Q: What is the target, and where does the binder sit on it?

A: The target is a HEPN domain-containing protein from Chloroflexota, possibly just one domain of it. The binder, a nanobody, is modelled against a patch of helices and nearby loops. All structures and mutation effects here come from computed predictions, not measurements.

Q: Here is the target: MQEITGEWVDKAESDFAAAHRLMRRREDEPPLVDAVCFHSQQCVEKYLKAFLQEHNVRFEYKHPLEPLLGQCLSLDASFEELRQDVVGLEGYAVAVRYPGAKVTDEMAERALAAAVRVRAFIHAKLGLDQPSTPKGA

And the starting nanobody, numbered sequentially rather than by an antibody scheme: EVQLVESGGGLVQAGGSLRLSCVASGIDVSEAFLAWYRQPPGNERDWVATILFFIRLYADSVKGRFTVSRDNAKNTLYLQMNSLEPEDTATYYCWDDENKIWGQGTLVTVSS

Predicted complex (target, then binder):
């Protein structure tokens, strides 16, 4: 794995950690659902970029998920399995932009679940799914 | 210090059931990002199930047969395995994704 690809993975992991911590319920406080959705979307964006970077595919620095997924699909058709997660995450970003739109606990749960699935999928594509465990030991 | 200790493995006939336990210390199971993996003999470690808050994800090969759950009072993660098949034979590990810690594993053998 290229060093620059690893930098994208590190940034994506920071967003995942943020989403995870922000989803934790403090005793009588609800989770910060807008921020969970935001960091979940950022995590997915950076993982898609990590995959493109490892395959030396140029991508726009701007943050639309669907064009990034389109580029991944041209390299590997199995990325079709991520389409619903990507569409859902992009919908949350649109909803947050309009007055009166409210991010719910259910939307935050779906966003985090999408991040978990995309993260696991791209870890497998990058060979990261078994960190520090020796084979055959 | 985060520690994960699996138990509940053993020999079971095809069609049978087992419940595996993973007792955690140094973390709070109610909020942890935890998973079950398995390593069939002579093979690499495969993902089985994930639990994070209300999120439960399963590998296609176990969906509908295996259930991940936890008991927060005992700080314990469970894997309920039903309708076991010989292909489920493996050493089962729990994994703490945040701290990058494996348990030591528990062997499940499913005989035909």

Each variant is compared with the parent sequence, meaning the best design so far. Is I55K an upgrade or a downgrade for binding?

A: A large predicted downgrade. Ile55, in the binder's CDR2 loop, rests against the target's Leu112 and Ala113. With lysine, the binder cannot be placed reliably, so its new contacts are unknown. A charge probably suits this nonpolar patch poorly.

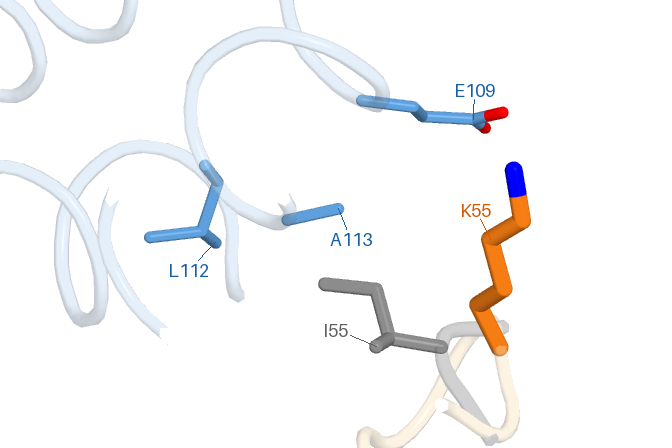
I55K near target Glu109, Leu112 and Ala113, with the old side chain gray, the new one orange and target residues blue. These views use one predicted model apiece and draw its polar contacts as dashes; some don't hold up in repeat predictions, and the text doesn't count them.

Q: Does A32V bind more tightly or more loosely?

A: More loosely, by prediction. In CDR1, alanine and valine both only graze the target's His20, so the added bulk gains no packing. Binder Asp97 also loses its proximity to the like-charged target Glu13, which does not explain the decline.

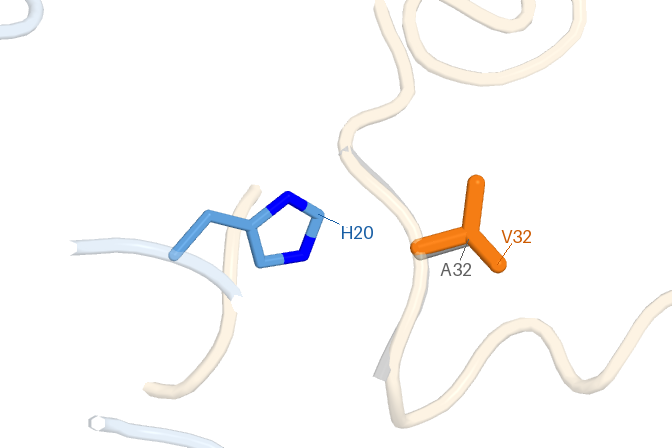
A32V beside target His20.

Q: With K100I, is the complex more or less stable?

A: Less stable in the model. Lys100 in CDR3 lies near the target's Arg119, another positive residue, while isoleucine makes no consistent contact. Removing an apparent repulsion does not help here, and the contacts do not say why.

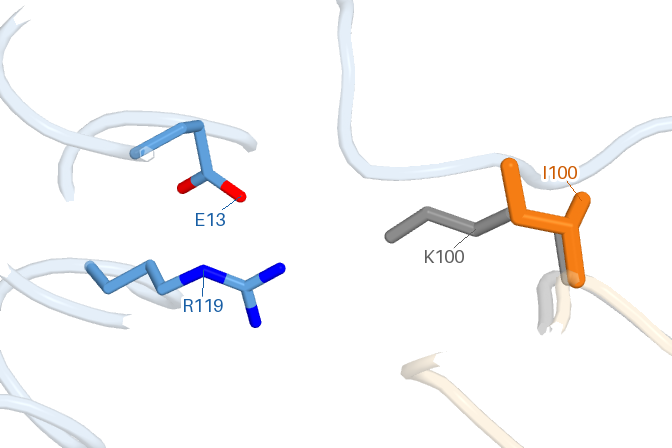
K100I with target Glu13 and Arg119.

Q: Is L57M a better binder than the parent sequence?

A: No, they are predicted to be on par, and Leu57 stays. Both side chains reach from CDR2 to the target's Val116 and Arg117. Being nonpolar and similar in size, they plausibly do the same job.

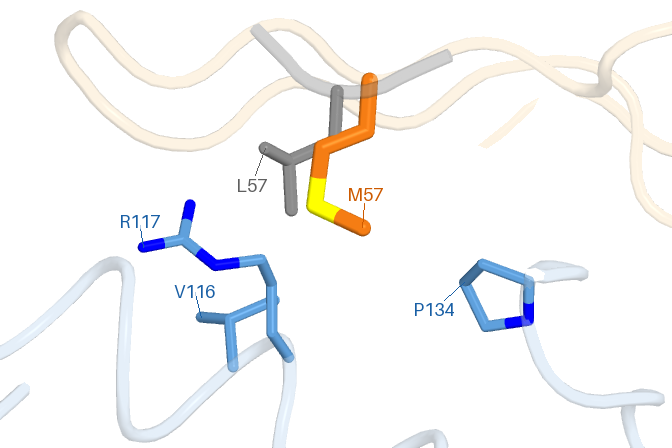
L57M with target Val116, Arg117 and Pro134.

Q: Do F54L and E98D together make a better or a worse binder?

A: A worse one, as computed. In CDR2, Leu54 touches the target's Glu109 as Phe54 does. In CDR3, Glu98 forms a salt bridge with the target's Arg24, whereas the shorter Asp98 hydrogen-bonds to its His20. Losing that bridge may matter, but neither mutation is tested alone.

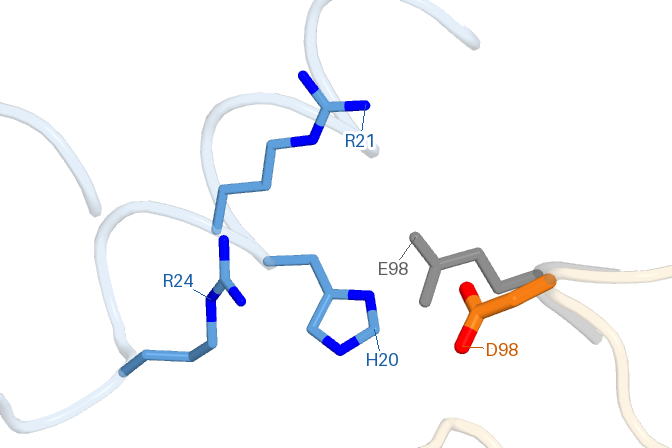
E98D with target His20, Arg21 and Arg24.

Q: Is F54Y with I55F an upgrade or a downgrade?

A: The prediction is a steep downgrade. In the parent sequence, Phe54 meets the target's Glu109, and Ile55 its Leu112 and Ala113. The variant has no dependable binding arrangement. A ring at position 55 might crowd the helix, though tyrosine's added hydroxyl could also contribute.

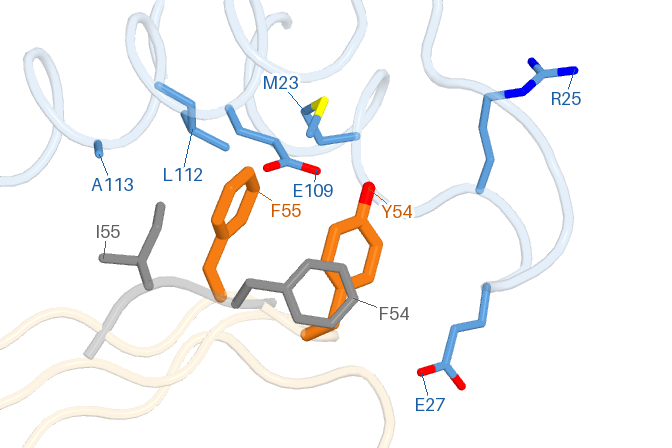
F54Y and I55F with target residues including Glu109, Leu112 and Ala113.

Q: Does F53L tighten or loosen binding?

A: It is expected to loosen it. Phe53 in CDR2 spans the target's His20, Met23, Arg24 and Leu112. Leucine keeps the others but misses Leu112, suggesting that the ring's reach is useful in this parent sequence.

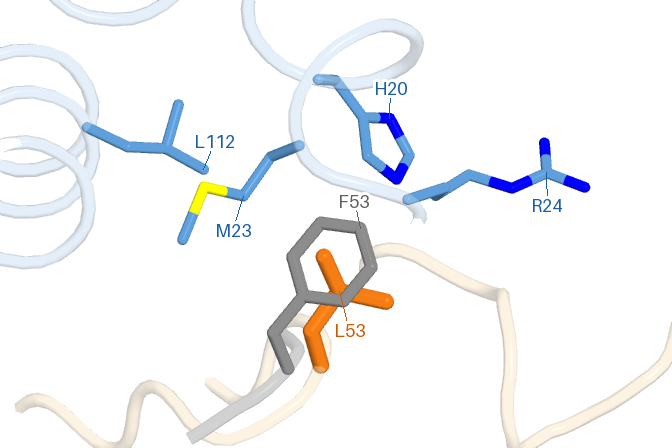
F53L with target His20, Met23, Arg24 and Leu112.

Q: Would F53Q make the complex more or less stable?

A: Less stable, by prediction. The binder sits differently, with Gln53 touching and hydrogen-bonding to the target's Arg24. That polar contact apparently does not replace the ring's packing against the target's His20, Met23 and Leu112.

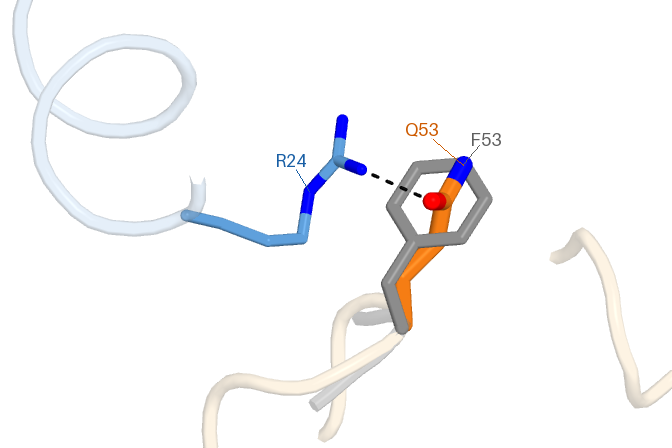
F53Q near target Arg24, with the old binder laid onto the new pose.

Q: Is F53M a better binder than the parent sequence?

A: No, it is modelled as far poorer. Methionine retains the target's Met23 and Arg24 but loses His20 and Leu112. A flexible chain may cover this surface less well than a ring, although the contacts do not explain why the drop exceeds glutamine's.

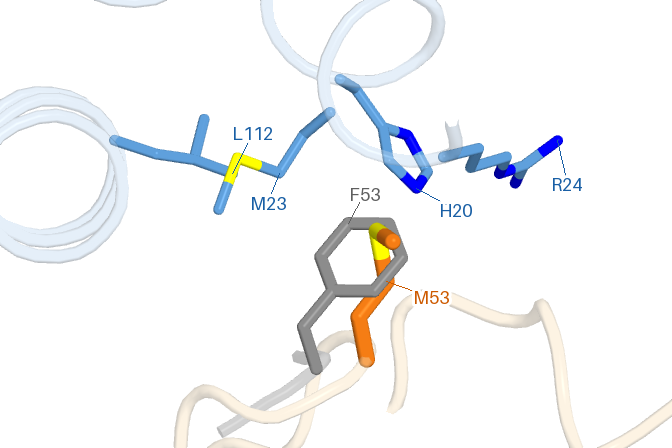
F53M with target His20, Met23, Arg24 and Leu112.

Q: Does I55V make the binder better or worse?

A: Worse, as predicted. Isoleucine touches the target's Leu112 and Ala113, while valine, a carbon shorter, reaches only Ala113. Together with the lysine result, this suggests the position needs both nonpolar character and the right size.

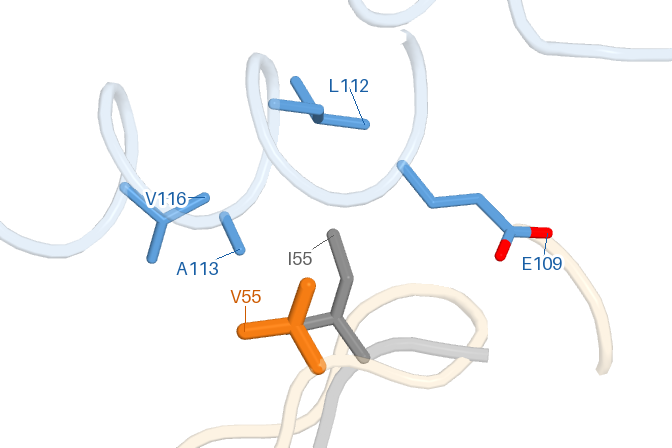
I55V with target Glu109, Leu112, Ala113 and Val116.

Q: Is F54D an upgrade or a downgrade?

A: A predicted upgrade, and it enters the parent sequence. Phe54 lies against the target's Glu109, and aspartate puts a negative charge near that same acid, which would normally be unfavorable. Elsewhere, binder Asp97 is no longer close to target Glu13, but that also happens in losing variants such as A32V. The contacts leave this gain unexplained.

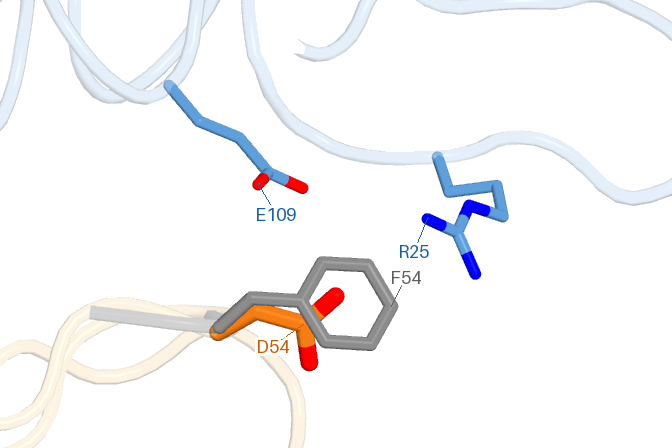
F54D with target Arg25 and Glu109.

Q: Does adding L57V make binding tighter or looser?

A: Tighter in the model, so it is carried forward with F54D. Valine keeps leucine's contacts with the target's Val116 and Arg117 and adds Ala113. The binder shifts, bringing its framework residues Tyr37, Arg45 and Trp47 against the target's Asp129, Pro131 and Arg117, respectively.

In exchange, binder Glu31 loses its backbone hydrogen bond to target His20 and its packing against Arg24, and binder Phe33 leaves target Val116. The shorter side chain may let the framework settle closer.

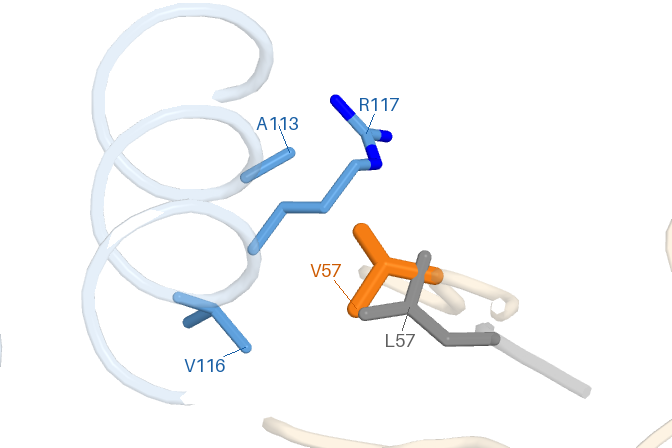
L57V with target Ala113, Val116 and Arg117.

Q: With V57W, is the complex more or less stable?

A: Far less stable, as computed. Tryptophan still touches the target's Val116 and Arg117 but loses Ala113. The binder shifts and regains its earlier Glu31 contacts, at the cost of that residue's salt bridge to target Arg24. Binder Tyr37 slides from target Asp129 to Pro131, which binder Arg45 leaves. The bulky ring probably disturbs the fit that valine allows.

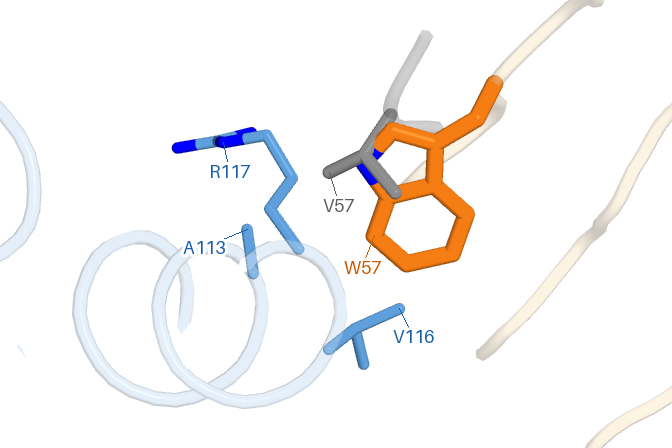
V57W with target Ala113, Val116 and Arg117.

Q: Is D97A a better binder than the parent sequence?

A: No, its predicted binding is much poorer. Asp97 in CDR3 forms a salt bridge with the target's Arg119, which the small, uncharged alanine hardly reaches. New hydrogen bonds from binder Glu31 and Tyr37 to target His20 and Asp129 do not compensate, suggesting that the charge pair is an important anchor.

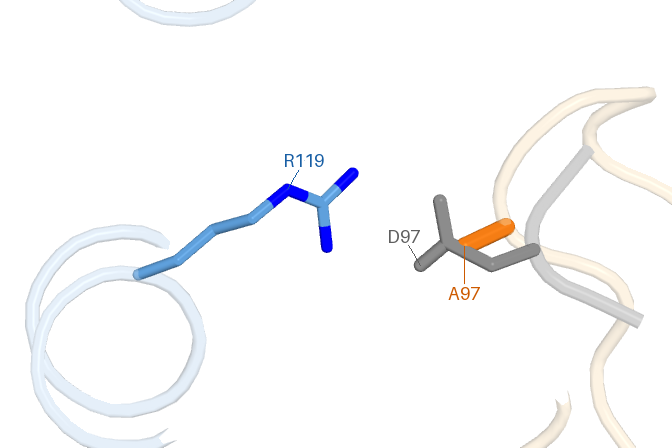
D97A beside target Arg119.

Q: Does V57F give a better or a worse binder?

A: A worse one, by prediction. Like valine, phenylalanine touches the target's Ala113, Val116 and Arg117, but the binder moves. Its Glu31 and Phe33 recover earlier contacts, while Tyr37 loses target Asp129, and Arg45 loses target Pro131 and a backbone hydrogen bond to Gln130. Bulk here seems to cost framework contacts even when local packing survives.

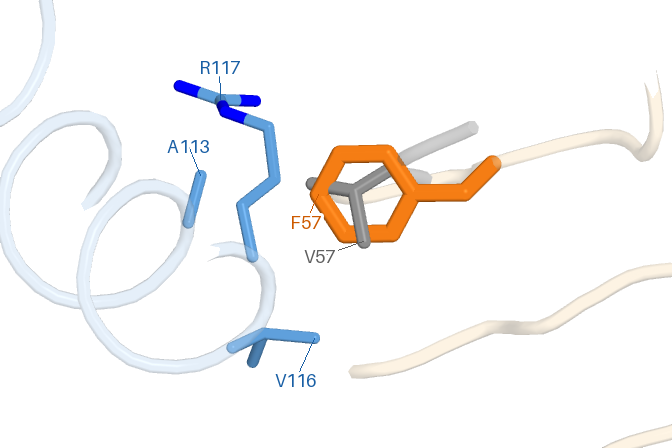
V57F with target Ala113, Val116 and Arg117.

Q: Is L52I with F53L an upgrade or a downgrade?

A: A computed upgrade, and both mutations join the parent sequence. In CDR2, Leu52 touches the target's His20 and Leu112, whereas isoleucine, branching nearer the backbone, meets Phe16 and His20. Leu53 again keeps the target's His20, Met23 and Arg24 without Leu112. Binder Asp54 is also no longer near the like-charged target Glu109.

Since F53L alone is unfavorable earlier, these neighbors may fit better as a pair. However, L52I is never tested alone, and F54D and L57V are now present too, so neither mutation can take the credit.

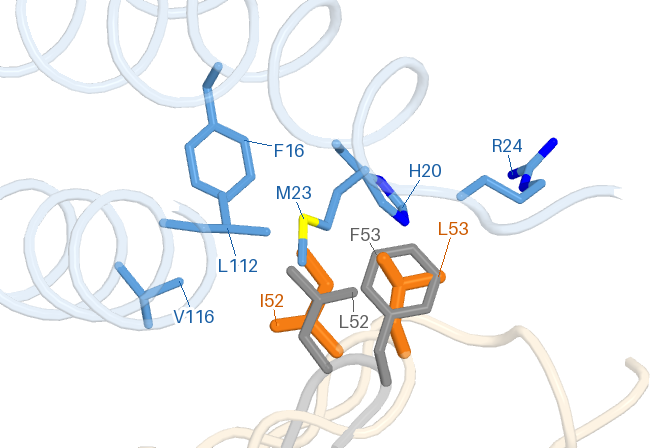
L52I and F53L with target Phe16, His20, Met23, Arg24, Leu112 and Val116.

Q: Does T50V bind more tightly or more loosely?

A: Much more loosely, the model predicts. Threonine and valine at this CDR2 position both rest on the target's Val116. Elsewhere, binder Phe33 loses target Arg119, and binder Asp97 comes near the like-charged target Glu13. The swap replaces a hydroxyl with a methyl, so the hydroxyl may support the binder's local shape, though no contact with the target shows this.

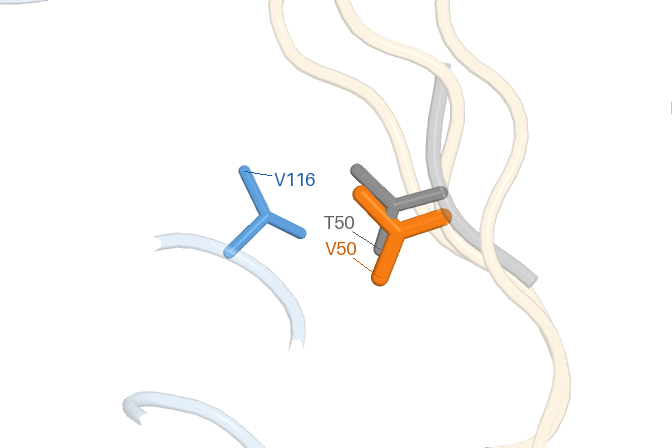
T50V beside target Val116.

Q: In the current parent sequence, would V57W make the complex more or less stable?

A: Far less stable, by prediction. Val57 fits against the target's Ala113, Val116 and Arg117, while tryptophan leaves no trustworthy placement to inspect. This agrees with the earlier signs that large rings fit poorly here.

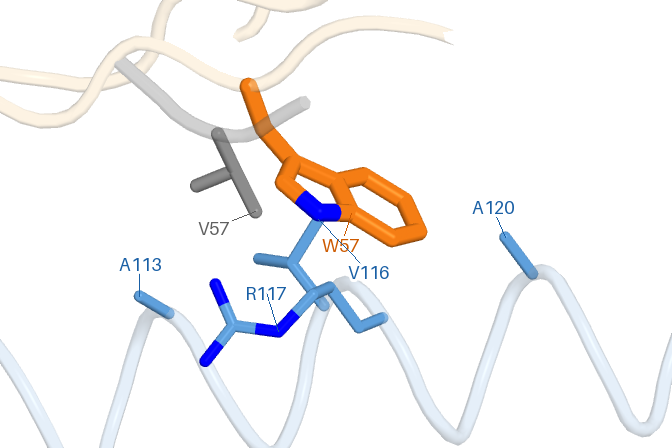
V57W with target Ala113, Val116, Arg117 and Ala120.

Q: Which design is best overall?

A: The one carrying L52I, F53L, F54D and L57V. It is predicted to bind far better than the start, with a confidently modelled interface.

Its sequence is: EVQLVESGGGLVQAGGSLRLSCVASGIDVSEAFLAWYRQPPGNERDWVATIILDIRVYADSVKGRFTVSRDNAKNTLYLQMNSLEPEDTATYYCWDDENKIWGQGTLVTVSS

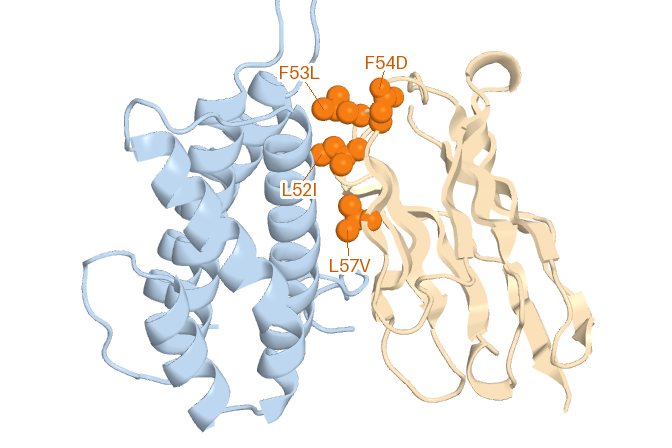
The whole final complex, with the target pale blue, the binder pale orange and side chains that differ from the start as orange spheres.

Q: What does this target want from a binder?

A: The predictions favor closely sized nonpolar side chains in CDR2. Ile52 and Leu53 together cover the target's Phe16, His20, Met23 and Arg24, and Ile55 meets its Glu109 and Leu112. Compact Val57 sits against its Ala113, Val116 and Arg117, apparently helping framework Tyr37, Arg45 and Trp47 engage. They also favor acidic Asp97 opposite target Arg119, threonine at binder position 50 and, for unclear reasons, aspartate at 54.

They disfavor aromatic rings at binder position 57, lysine or the shorter valine at 55, glutamine or methionine at 53, valine at 32 or 50, isoleucine at 100, and giving up the salt bridge at 97.